# Reading the interface of a minibinder for carbon monoxide dehydrogenase

A lone tryptophan sits on a strand of our target, a bacterial carbon monoxide dehydrogenase protein, within a largely hydrophobic site built from strands, helices and loops. Facing it is a 75-residue minibinder with two helices at the interface.

The target sequence: MAIKFNGEFEVKRPPEEVYDFLTDPKKFGPLLPDFQGMNVQDATHFTVKVNVGIAYIKGLAEVKMELVQAERPKRAQYKGQGSVAGGNVSFTAGFDLSPVEGGTKVVWQGEAQIFGRLMSVAGGLLEPLGKKNVQKLIDGLQAALK

The starting binder: DEEEEDLPPSGFSFASFAAAIIVLLLKSIRIAEAKGKKANDGDDEDEEIVRRDEESESRFTRRFLRRARYYLRNQ

That tryptophan is the target's W108. Each step makes one or two substitutions in the parent, the best binder so far. All structures and outcomes here come from computational prediction, and none has been confirmed by experiment.

## Step 1

What do you predict F17W and L26Y together do to target engagement? Probably weaken it. In the parent's first helix, F17 rests against target W108, L137, I138 and L141, while L26 meets target V52, V84 and V89. The variant cannot be placed reliably, so crowding by the larger rings is only a guess. We keep the parent.

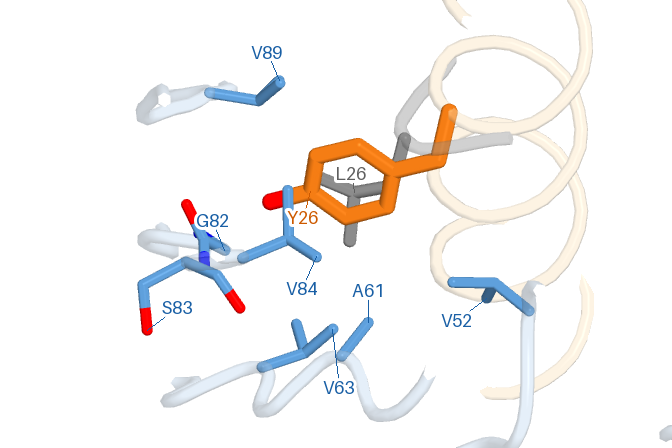
L26Y near target V52, V84 and V89, with the old side chain gray, the new one orange and target residues blue. These views use one predicted model apiece and draw its polar contacts as dashes; a bond that most other predictions lack is treated as absent in the text.

## Step 2

Is it true that I22V would leave binding unaffected? Yes, essentially, in the prediction. The shorter first-helix side chain loses target G80 but retains V63, V89 and F91, which apparently suffices. The parent stays.

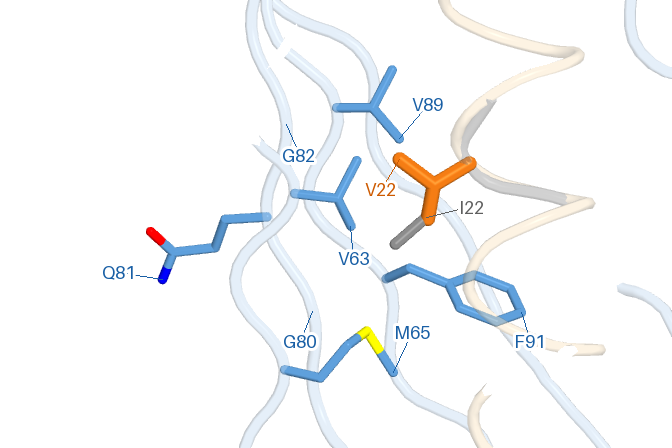
I22V with target V63, G80, V89 and F91.

## Step 3

Your verdict on S10G: a help, a hindrance, or neither? A predicted help. Either residue in this binder loop only grazes target K27 and P30, so local contacts do not explain the gain. Among shifts elsewhere, binder P8 reaches target P30 and binder E57 forms a salt bridge with target K136. We carry S10G forward.

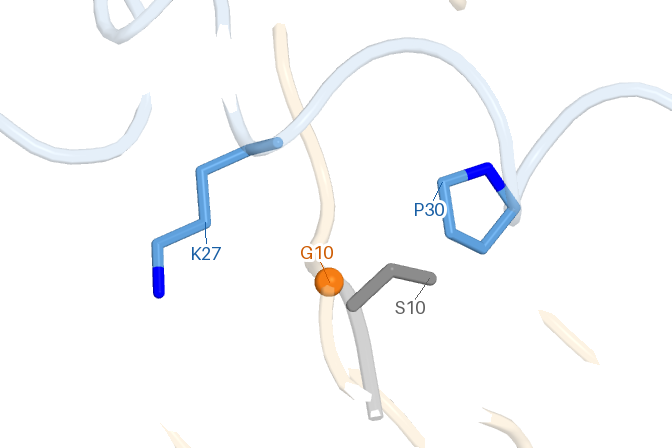
S10G beside target K27 and P30.

## Step 4

Might S13M with D53F make this a weaker binder? Yes, weaker as modelled. Loop residue 13 trades target K27 for F28. In the second helix, the aspartate hardly reaches target I54, whereas phenylalanine covers G53, I54 and I57. The salt bridge from binder E57 is lost, but we cannot assign blame to either substitution. Neither is kept.

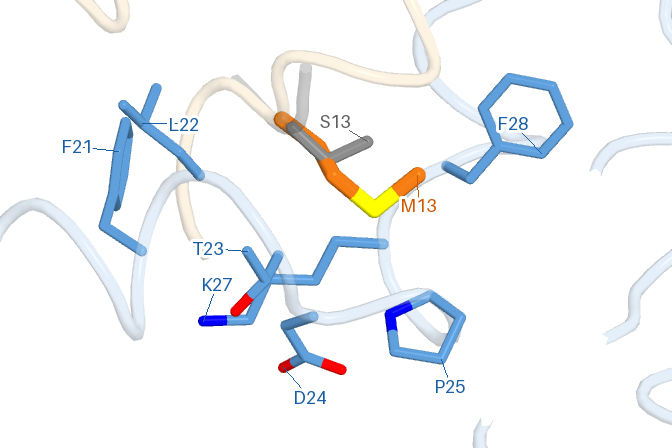
S13M near target K27 and F28.

## Step 5

What follows for engagement if we make G10E? Probably no change. Glutamate brushes target K27 and loses the faint touch on P30. Since it does as well as glycine, this loop seems to have no special need for glycine's flexibility. G10 stays.

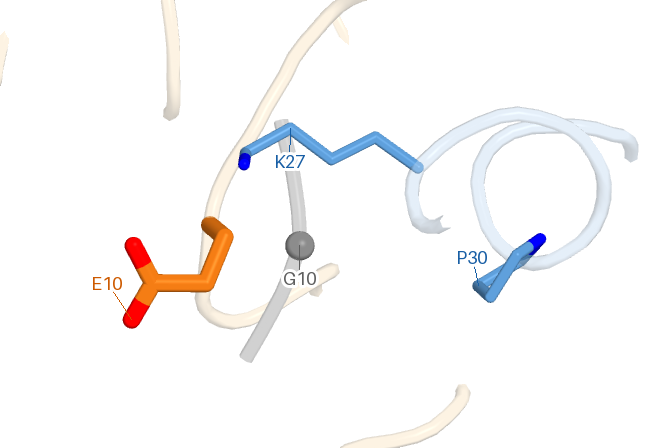
G10E beside target K27 and P30.

## Step 6

Would D53L leave binding as it is? No, predicted binding rises greatly. Leucine settles against target G53 and I54, where aspartate merely skims I54. A nonpolar side chain plausibly suits this greasy loop better than a charge that prefers water. Phenylalanine reaches the same patch in step 4, but differs in shape and comes with S13M. D53L joins the parent.

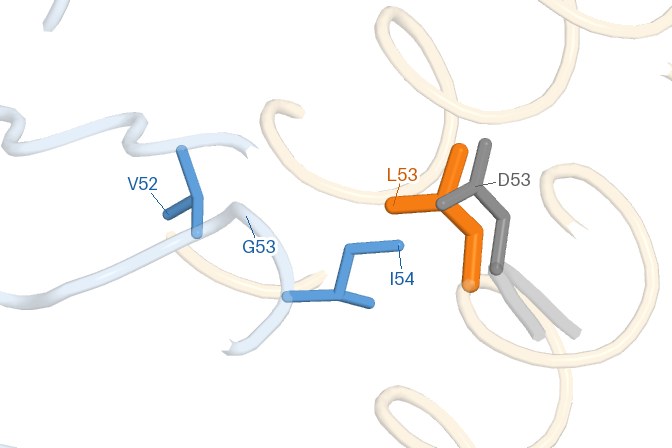
D53L with target V52, G53 and I54.

## Step 7

Do P8M and F14W together help, hinder, or do neither? They are predicted to hinder. Methionine loosens the binder loop's contact with target P30. In the first helix, tryptophan keeps phenylalanine's neighbours, including target Y78, F95 and W108, while binder F17 loses target L137. Either substitution could be responsible, and we drop both.

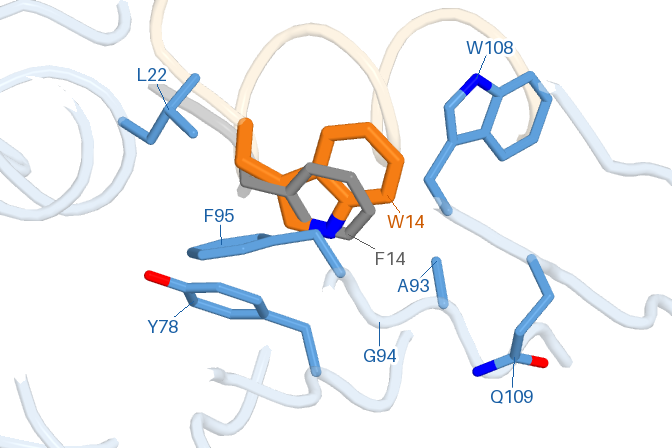
F14W among target L22, Y78, F95 and W108.

## Step 8

Can you tell me whether L65F weakens the binder? Yes, it is expected to. Both side chains lie against target G140 and L141 from the second helix, but binder F14 now loses its packing with target L22, and binder F17 with target L137. Perhaps the ring unsettles nearby packing. L65 stays.

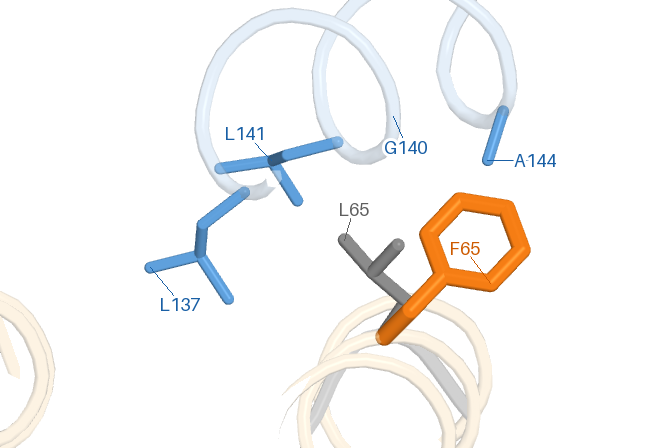
L65F with target L137, G140, L141 and A144.

## Step 9

How should K27R affect engagement? Probably not at all. This first-helix position keeps its hydrogen bond to the backbone of target N51 and its contact with V52, but loses the salt bridge to D34. That bridge seems to count for little. We retain lysine.

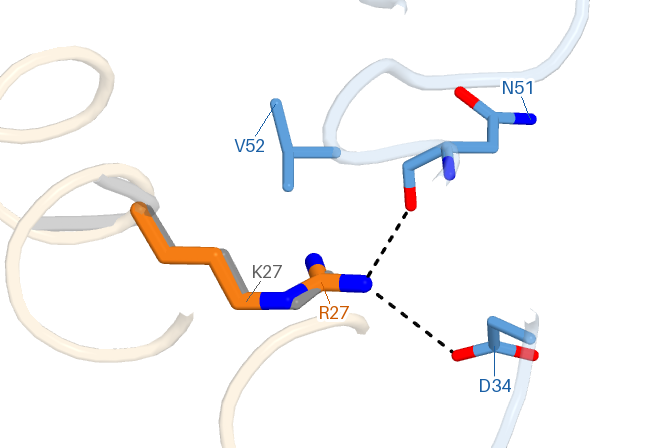
K27R near target D34, N51 and V52.

## Step 10

Is binding indifferent to G36V combined with E57T? No, it is computed to rise. Valine gives the first helix a light touch on target L118 and A122, where glycine has no steady partner. In the second helix, threonine stays against target N133 but gives up the salt bridge to K136. We cannot divide the credit, and both go forward.

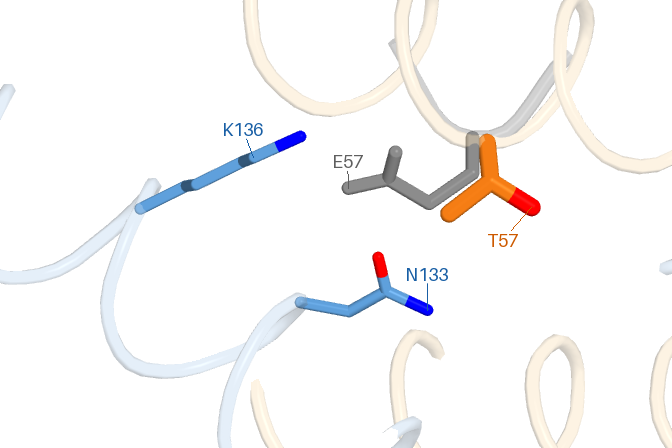
E57T beside target N133 and K136.

## Step 11

How would you judge R30L with L65T: help, hindrance, or neither? Neither, by prediction. First-helix residue 30 switches from target V84 to V52, while threonine at 65 keeps target G140 and loses L141. The effects may be small or may cancel. The parent stands.

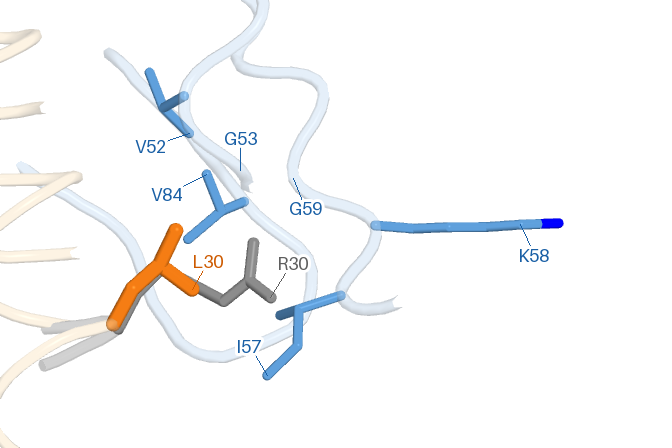
R30L with target V52 and V84.

## Step 12

Does K27R, made in the present parent, give a weaker binder? Not weaker, just equivalent as modelled. Here lysine only contacts target V52, and arginine adds a salt bridge to D34 and a hydrogen bond to the N51 backbone. Such bonds may scarcely repay the cost of displacing water. Lysine stays.

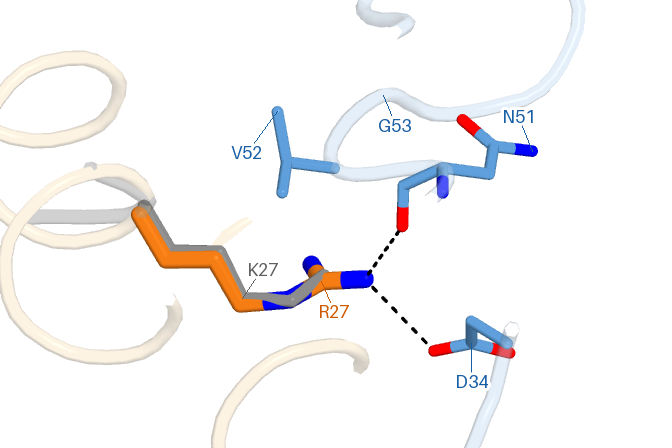
K27R with target D34, N51, V52 and G53.

## Step 13

What consequence do you expect from I29M? Probably unchanged engagement. This first-helix position keeps target V84, G87, I114 and L126, exchanging G86 for N88 and V89. Either hydrophobic side chain appears to serve, and we keep isoleucine.

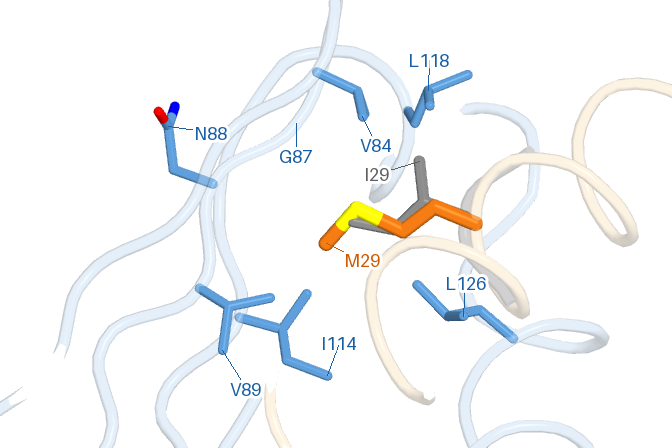
I29M among target V84, V89, I114 and L126.

## Step 14

Is it true that S16H makes no difference to binding? Yes, essentially none is predicted. The first helix loses serine's hydrogen bond to the backbone of target G29, while histidine retains L31 and adds F28, perhaps in compensation. The parent is unchanged.

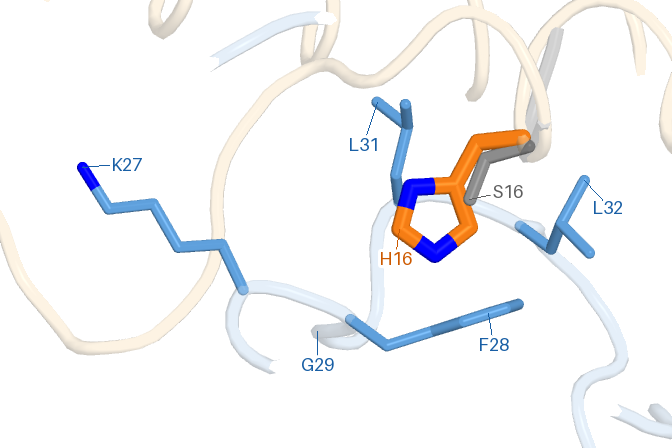
S16H near target F28, G29 and L31.

## Step 15

And your verdict on S16N with S56D? Neither help nor hindrance, the prediction says. Asparagine bonds to the backbone of target K27 as well as G29. In the second helix, aspartate contacts target I54 more fully than serine does, but sits near the like charge of D34. A gain and a cost may offset each other. We adopt neither.

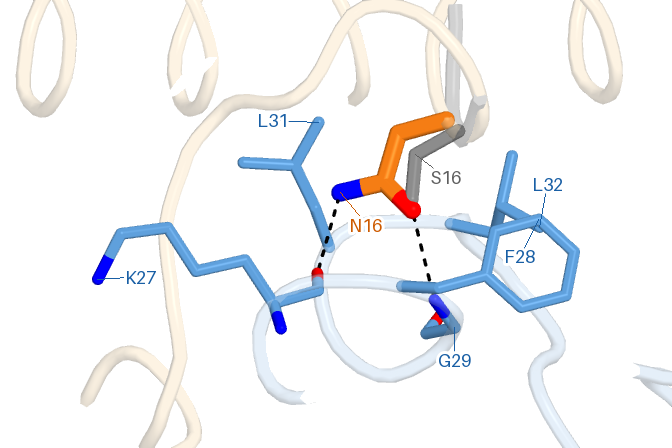
S16N near target K27, F28, G29 and L31.

## Step 16

I wonder, does R63T weaken the binder? No, predicted binding is equivalent. This second-helix position still leans on target P33 but loses its salt bridge with D34. Binder K27 now pairs with that aspartate, possibly making up the difference. R63 stays.

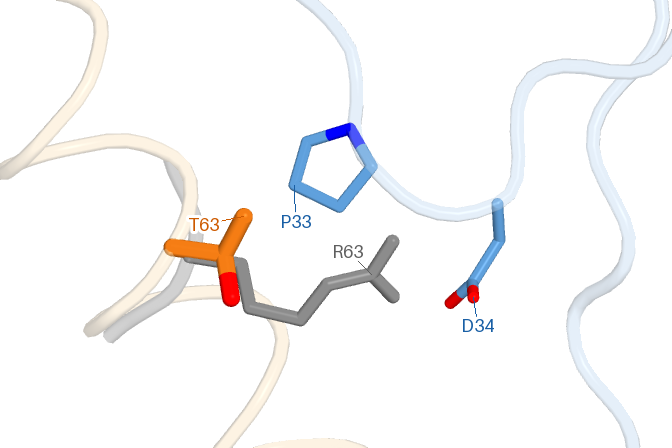
R63T beside target P33 and D34.

## Step 17

What would you forecast for S28Q? Probably weaker engagement. Glutamine keeps serine's contact with target L129 and hydrogen bond to N133, and adds L126 and G130. Yet along the same first helix, binder A19 loses target M65 and binder I22 loses target Q81. The longer side chain may nudge the helix out of position. We keep serine.

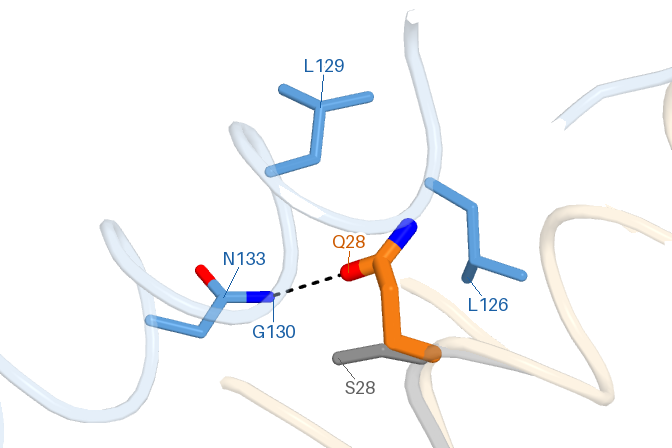
S28Q with target L126, L129, G130 and N133.

## Step 18

Would binding be unaffected by F14S? No, it is expected to drop. Serine preserves the backbone hydrogen bond with target L22 and adds bonds to L22 and Y78. Of the ring's packing against target L22, Y78, A93, G94, F95 and W108, however, only F95 remains. Polar bonds apparently cannot replace a filled hydrophobic pocket. F14 stays.

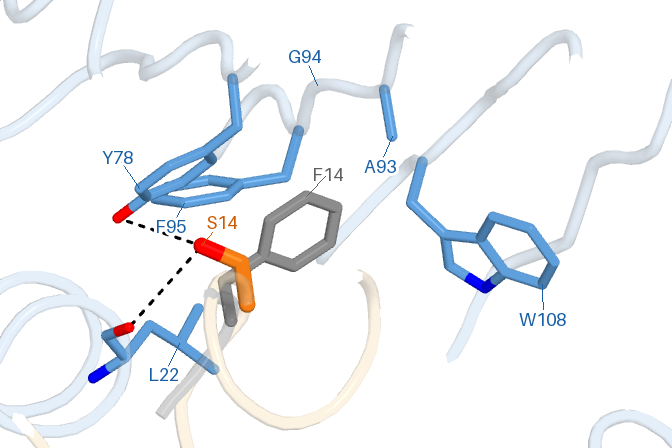
F14S among target L22, Y78, F95 and W108.

## Step 19

Is I49V a help, a hindrance, or neither? Neither, really, as computed. Both side chains touch target I57 from the second helix, so isoleucine's extra carbon seems dispensable. We keep the parent.

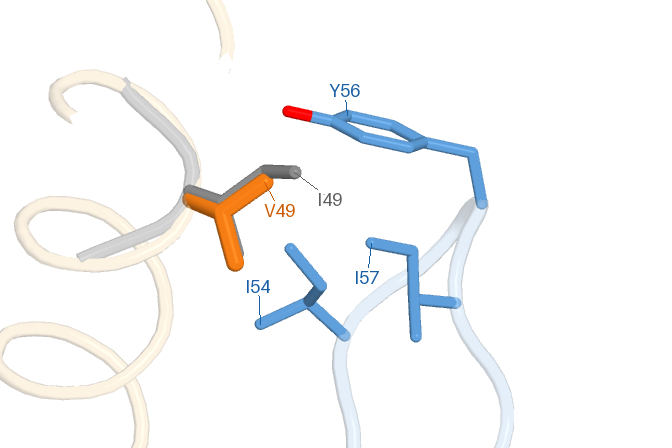
I49V near target I54, Y56 and I57.

## What this target asks of a binder

The best design is the parent from step 10, carrying S10G, G36V, D53L and E57T. It is predicted to bind far better than the start, with a confidently modelled interface.

Its sequence: DEEEEDLPPGGFSFASFAAAIIVLLLKSIRIAEAKVKKANDGDDEDEEIVRRLEESTSRFTRRFLRRARYYLRNQ

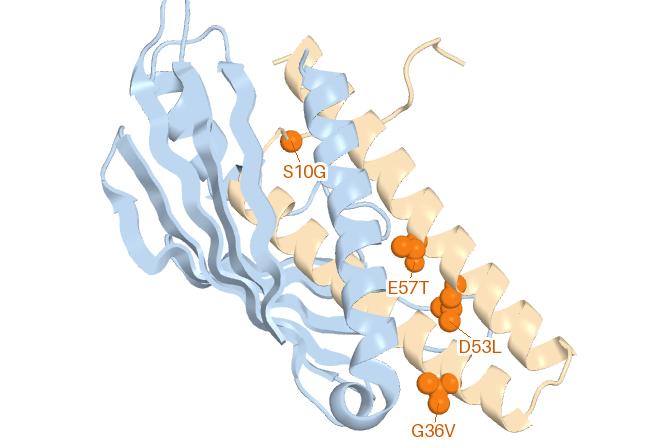
The whole final complex, with the target pale blue, the binder pale orange and side chains that differ from the start as orange spheres.

The predictions favor a hydrophobic first helix, with binder F14 in the aromatic pocket formed by target Y78, F95 and W108. Binder F17, I21, I22, L25, L26 and I29 continue that surface, with valine tolerated at 22 and methionine at 29. On the second helix, binder F64 and L65 add nonpolar contact, and R67 bonds to the target's backbone. The clearest predicted gain comes from leucine in place of aspartate at binder position 53, against target G53 and I54.

Elsewhere on the binder, the predictions favor glycine or glutamate over serine at 10, the small serine over glutamine at 28, and V36 with T57 as a pair. They show little preference for individual salt bridges to target D34.

They argue against serine at 14 and phenylalanine at 65. Every variant that introduces phenylalanine, tyrosine or tryptophan fares worse, although only L65F tests such a ring alone. What this site appears to want is nonpolar side chains matched to the available space, without added bulk where the helices already sit close to the target.